# Reading the interface between a minibinder and a LuxR family regulator

The surface this binder covers is a largely hydrophobic stretch of strand and loop, flanked by helices. It belongs to a two-component transcriptional regulator of the LuxR family from Leptolyngbya. The 63-residue minibinder meets it with three strands and a helix. All structures and binding effects here are computed predictions, so experiments might tell a different story.

Target sequence: MRKALIIAADAALGSALTNWLALDEFETIVAWDSFIGLRLAQDHQPDLILCDVSMPELDGFGILDELQINPAEKKPWIVLIGQSDDASRAFAAGANGFLFKSTALSNVLRSMQSYTCKIQQDSEPK

Starting binder: PNYTVFALPLLFPEKGKTIVKAALFVEIDGKPYPVARIFYETENDDIEEIVEEVEEKFEELLQ

The binder's first strand runs along the target, with the backbones of binder P9 and L11 hydrogen-bonded to those of target F100 and F98. Its other strands cover the target helix bearing W20, while its helix reaches from target S84 to M112. Each mutant is made from, and compared with, the working design, meaning the best sequence so far.

## The binder's helix and the rim of its sheet

The first mutant carries I47L, which, per the model, probably does not alter affinity for the target. Binder I47 lies in the helix against target S84, A87 and F100, and leucine reaches the same residues. The two side chains have equal size and differ in where they branch, a distinction this patch seems to tolerate. The working design keeps I47.

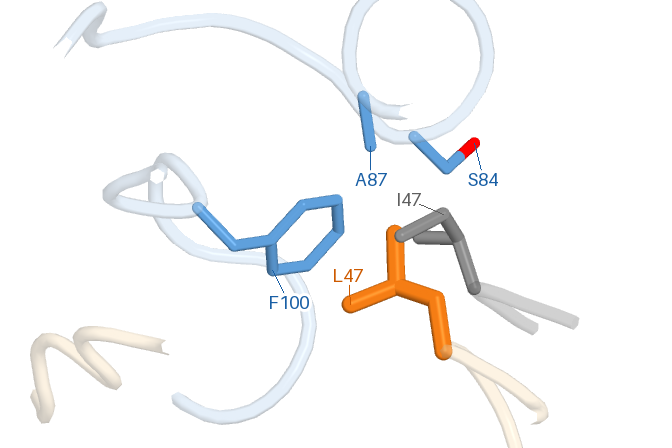
I47L beside target S84, A87 and F100, with the old side chain in gray, the new one in orange and target residues in blue. Here and below, any dashes link polar atoms that lie close in one sampled model; the text follows the consensus of the predictions, so the two can differ.

The modeled complex suggests that E59I tightens binding relative to the working design. This helix glutamate rests against target N107 and V108 and hydrogen-bonds to N107. Isoleucine gives up the bond but keeps both neighbors, and binder L8 gains contact with target L17. Partly burying a charge may cost more than the hydrogen bond repays. E59I is carried forward.

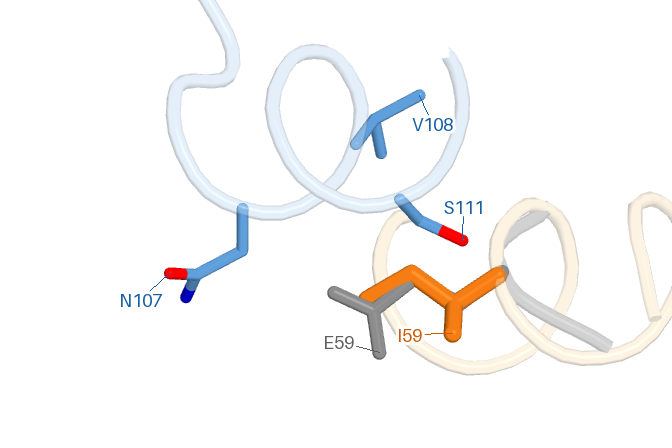
E59I with target N107, V108 and S111.

Per the model, P32A together with V51A probably enhances recognition of the target. In the binder's third strand, A32 loses proline's contacts with target S15 and A16 but preserves the backbone hydrogen bond to target N19. In the helix, A51 still touches target F100. Binder F6 and L8 now reach target K101, and binder A7 bonds backbone to backbone with target S102, although binder V5 loses its backbone bond to target L105. Smaller side chains may let the first strand settle differently, but neither edit can be credited alone. Both join the working design.

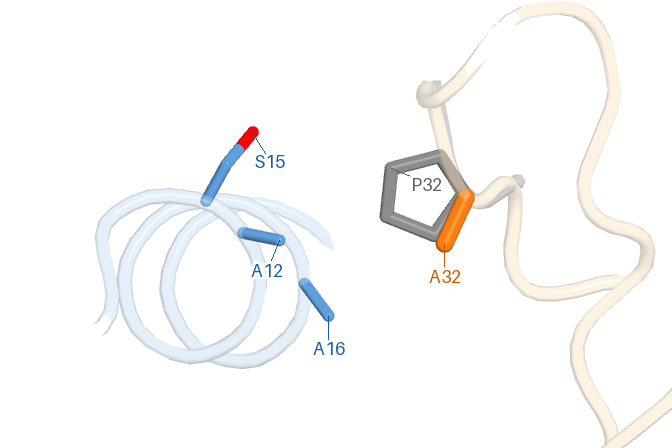
P32A with target A12, S15 and A16.

Carrying L11I and E48N, the mutant is predicted to bind much like the working design. Binder position 11 keeps its backbone bond to target F98, while its side chain trades target F100 for F91 and F98, perhaps an even exchange. Helix position 48 only grazes target S84 with either residue. Neither edit is kept.

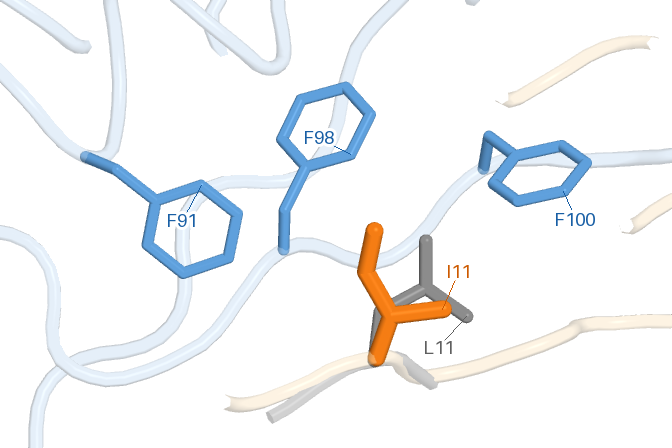
L11I with target F91, F98 and F100.

Y33F, according to the model, probably leaves affinity unchanged. This third-strand residue makes no lasting contact with the target as tyrosine or as phenylalanine, so the hydroxyl group appears to have no job at the interface. Binder Y33 stays.

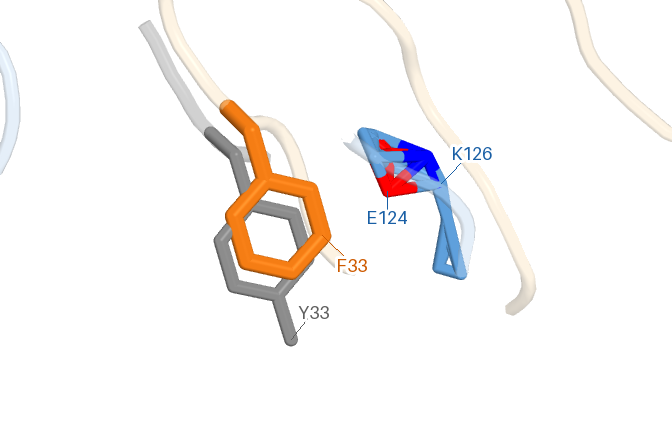
Y33F with target E124 and K126.

## The binder's strands and the target loop

The modeled complex suggests that L24Y loosens binding. From the second strand, binder L24 touches target V108, whereas tyrosine meets target L105 instead. Binder E55 loses its hydrogen bonds to the backbone of target S106 and N107, and binder Y3 leaves target L109. The larger ring probably rearranges this region, and new contacts, such as binder F58 with target L105, apparently do not compensate. The working design retains L24.

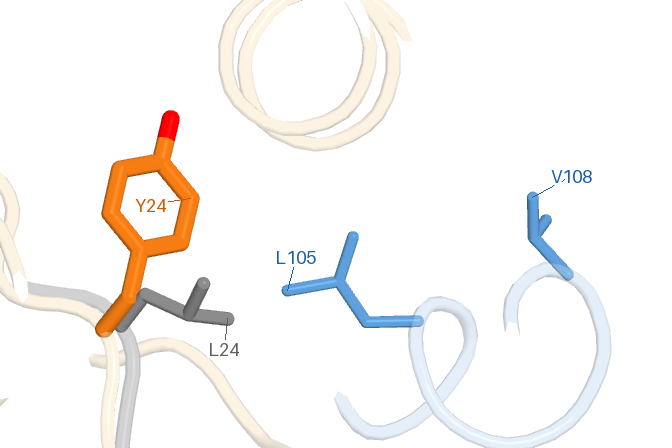
L24Y with target L105 and V108.

Per the model, V5T with I47F probably impairs recognition severely. Binder V5 nestles among target L105, L109 and M112, while threonine, similar in shape but polar, holds no steady contact. Binder F47 keeps target A87, F98 and F100 but loses S84. The whole binder shifts, and the backbone bond between binder A7 and target S102 disappears. A hydroxyl in a greasy patch, an oversized ring, or both could be responsible. Both edits are dropped.

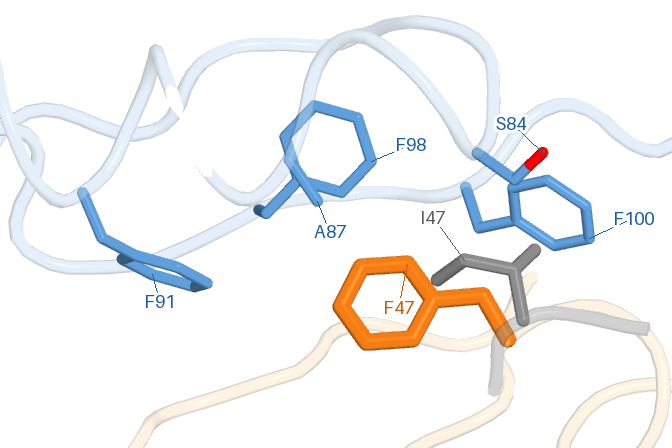
I47F with target S84, A87, F91, F98 and F100, the old binder superimposed on the new pose.

With A7K and A51L, the mutant is expected to be a far weaker binder than the working design. Binder K7 still hydrogen-bonds to target S102, but no longer backbone to backbone, and binder L51 still touches target F100. Along the first strand, binder V5, F6 and L8 lose target L105, K101 and L17, respectively, though binder L10 and F12 gain contacts. Added bulk at either edited site may pry part of the strand away. Both alanines stay.

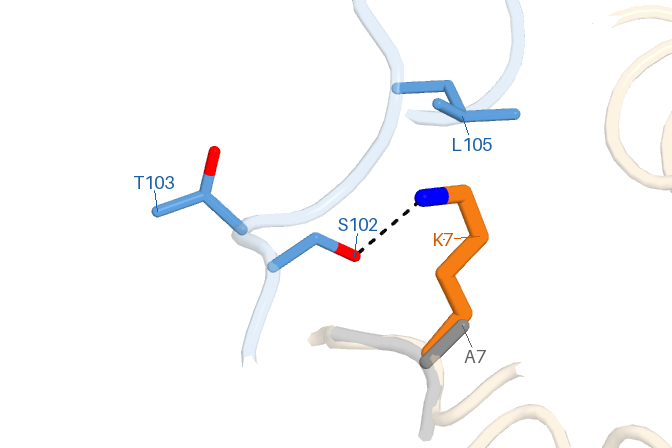
A7K with target S102, T103 and L105.

The pair P1M and P9A probably does not alter modeled affinity. The binder's terminal proline only brushes target Q113, and methionine finds no stable partner. Binder A9 preserves both the backbone bond and the side-chain contact with target F100, though it loses target S102. The proline ring thus seems dispensable here. Neither edit is adopted.

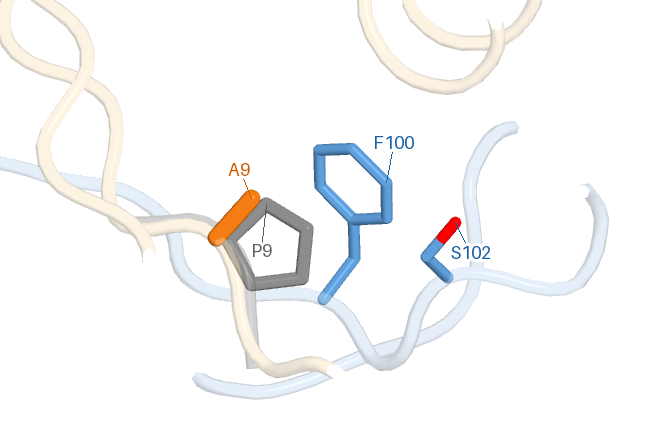
P9A with target F100 and S102.

The modeled complex suggests that P9F does not change binding. Phenylalanine touches target F100 and S102, as proline does, and the backbone bond to F100 persists while contacts elsewhere come and go. With a small and a large replacement both tolerated, binder position 9 probably contributes mainly through its backbone. The working design keeps proline.

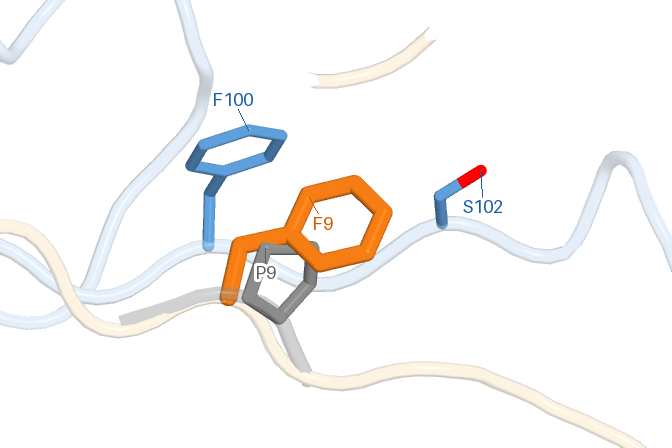
P9F with target F100 and S102.

## The target's flanking helices

Per the model, A23V with L62F probably leaves recognition intact. In the second strand, binder V23 touches target W20 just as alanine does. At the end of the helix, binder F62 adds target S111 and Y115 to the existing contact with M112. However, binder R37 slips off target L23, and binder E55 loses its bonds to the target backbone. Gains and losses may cancel, and neither edit is kept.

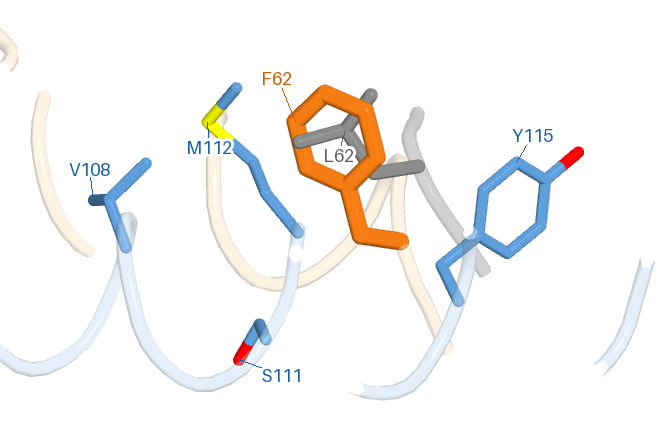
L62F with target V108, S111, M112 and Y115.

Carrying L8V, the mutant is predicted to be a weaker binder than the working design. Binder L8 extends from the first strand to target L17, W20, L99 and K101. The shorter valine retains W20 and L99 but not the others, and binder Y3, V5 and L62 also lose contacts. Leucine's length seems necessary to fill the space between the target's helix and strand, and L8 stays.

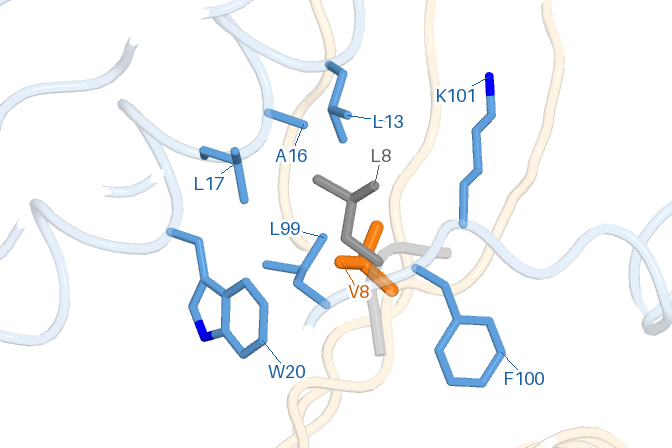
L8V with target L13, A16, L17, W20, L99, F100 and K101.

A23L, according to the model, probably lowers affinity. Leucine still lies against target W20, and the only contact lost is between binder R37 and target L23. That contact also vanishes in the tolerated mutant containing A23V, so the contacts alone do not explain the result. Leucine may exceed the available room, although valine is seen only alongside L62F, which could mask a cost. Binder A23 remains.

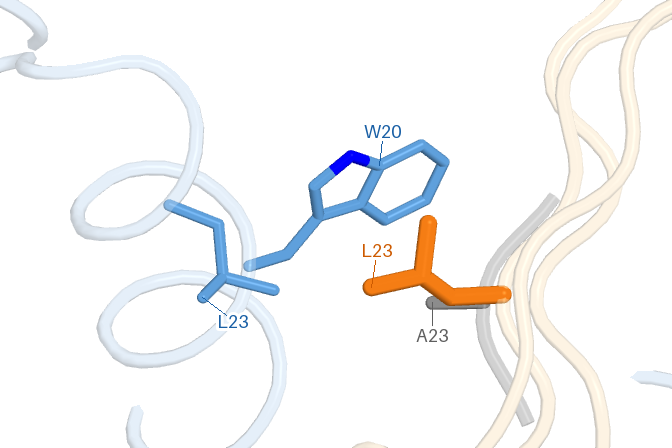
A23L with target W20 and L23.

The modeled complex suggests that I59Y tightens binding compared with the working design. Isoleucine touches target N107 and V108, while tyrosine spans N107 and S111, a turn apart on the target helix. Binder E55 stops leaning on target N107. A broad, uncharged ring may cover this partly polar surface better, which also fits the earlier gain on replacing glutamate. Y59 enters the working design.

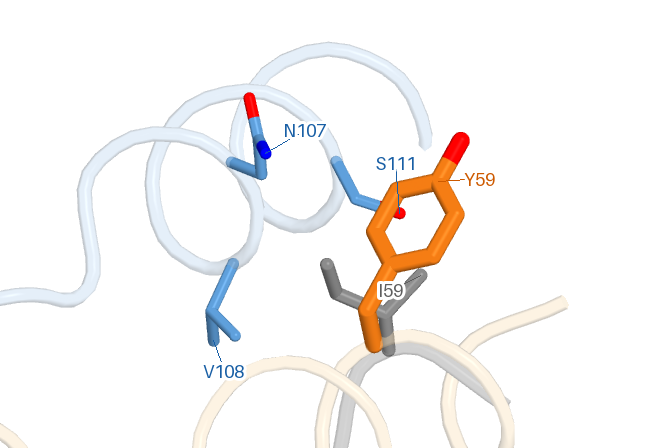
I59Y with target N107, V108 and S111.

## The target's strands and their surroundings

Per the model, L11V probably leaves recognition of the target intact. Valine loses leucine's contact with target F100 but maintains the backbone bond to target F98, and binder L10 replaces F12 against target G97. As with isoleucine at this position, the backbone bond seems to matter more than exact side-chain shape. The edit is not carried forward.

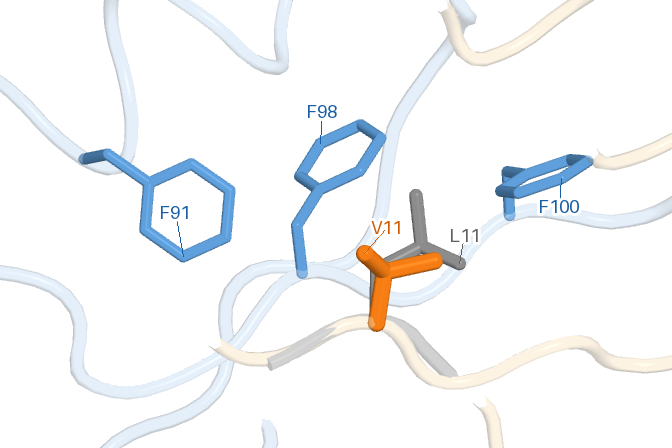
L11V with target F91, F98 and F100.

With L10N, the mutant is predicted to bind far more weakly than the working design. Binder L10 sits against target V79 and L99. Neighboring side chains on a strand point in opposite directions, so it faces a different environment from binder L11. Asparagine would bring a polar amide to a hydrophobic surface, a plausible cause of the loss. The model cannot place this mutant with confidence, however, so its contacts are unknown. L10 stays.

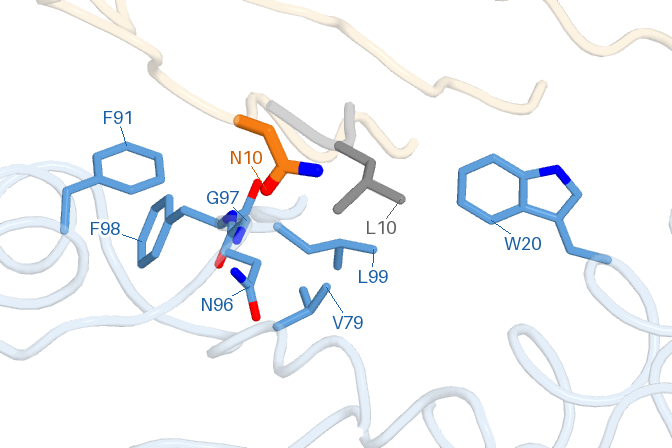
L10N, overlaid on the earlier design's pose, with target residues including W20, V79, F98 and L99.

I47L, now made in the current working design, probably does not alter modeled affinity. Both side chains contact target S84, A87, F98 and F100. Seeing the same outcome in two backgrounds supports the idea that this patch accepts either isomer. Binder I47 is retained.

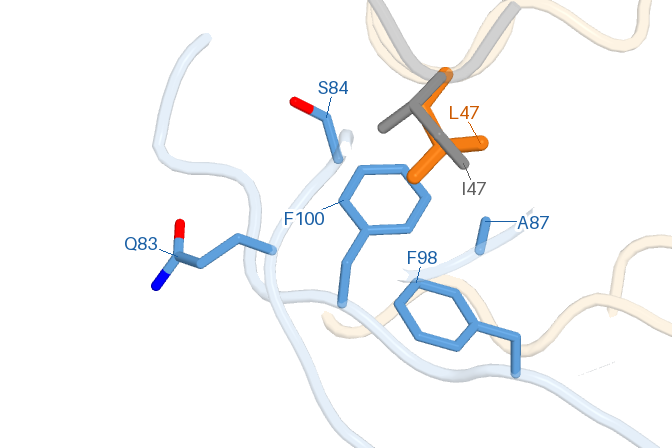
I47L with target Q83, S84, A87, F98 and F100.

The modeled complex suggests that combining P9A and L11V does not change binding. Their backbone bonds to target F100 and F98 survive, and both new side chains touch F100. Nearby contacts reshuffle, with binder L10 trading target L99 for G97. The strand pairing appears to withstand both edits at once, but neither is adopted.

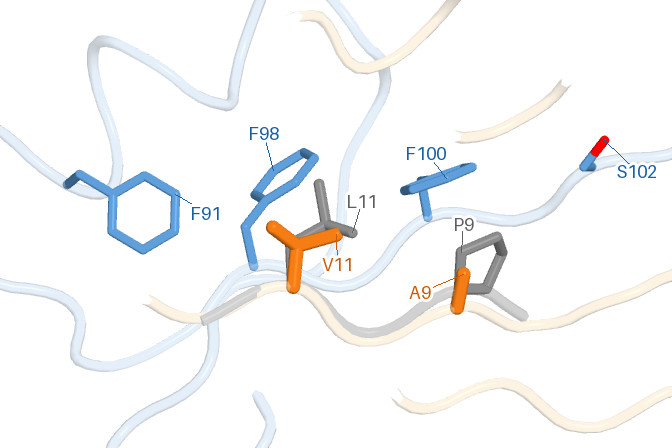
L11V and P9A with target F91, F98, F100 and S102.

Per the model, K31E with Y33F probably leaves recognition as it is. Binder position 31, in the third strand, has no persistent target partner with either charge, and binder F33 merely skims target N19. Binder E55 picks up target A104 and N107 without evident benefit. The working design is unchanged.

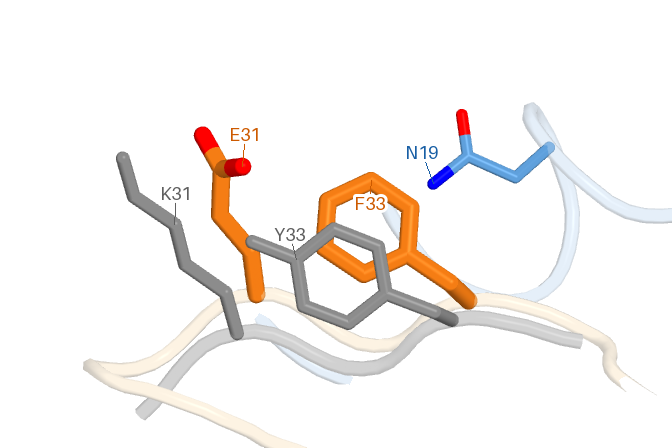
Y33F and K31E with target N19.

## The whole interface

The best design overall carries P32A, V51A and E59Y, the last reached by way of isoleucine. It is predicted to bind far better than the starting binder, and its interface is modeled with confidence.

Final binder: PNYTVFALPLLFPEKGKTIVKAALFVEIDGKAYPVARIFYETENDDIEEIAEEVEEKFYELLQ

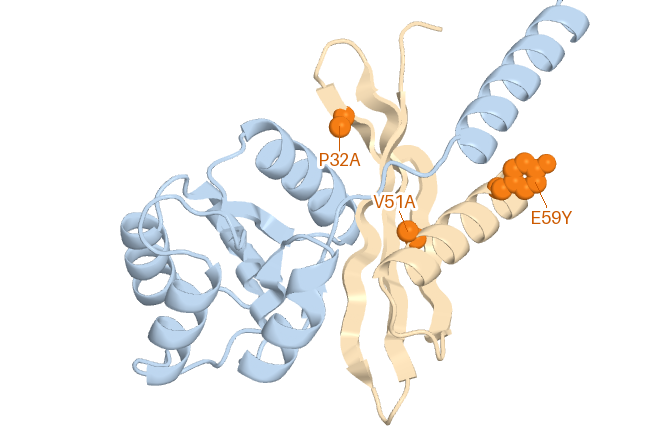
The final complex, with the target in pale blue, the binder in pale orange and side chains that differ from the start as orange spheres.

The predictions favor a binder whose first strand pairs with the target backbone, joining binder positions 7, 9 and 11 to target S102, F100 and F98. Positions 9 and 11 accept several nonpolar side chains. The binder leucines at 8 and 10 appear to be anchors, with L8 reaching target L17 and W20 and L10 covering target V79 and L99. Shortening the former or making the latter polar is disfavored.

On the binder helix, the predictions prefer an uncharged residue at 59, with tyrosine ahead of isoleucine, and accept isoleucine or leucine at 47. Alanines at binder 32 and 51 are favored as a pair. In the second strand, they prefer alanine to leucine at 23 and leucine to tyrosine at 24, so added bulk there calls for caution. V5T with I47F and A7K with A51L are combinations to avoid, though the individual blame is unresolved, while binder positions 31 and 33 seem to matter little for predicted binding.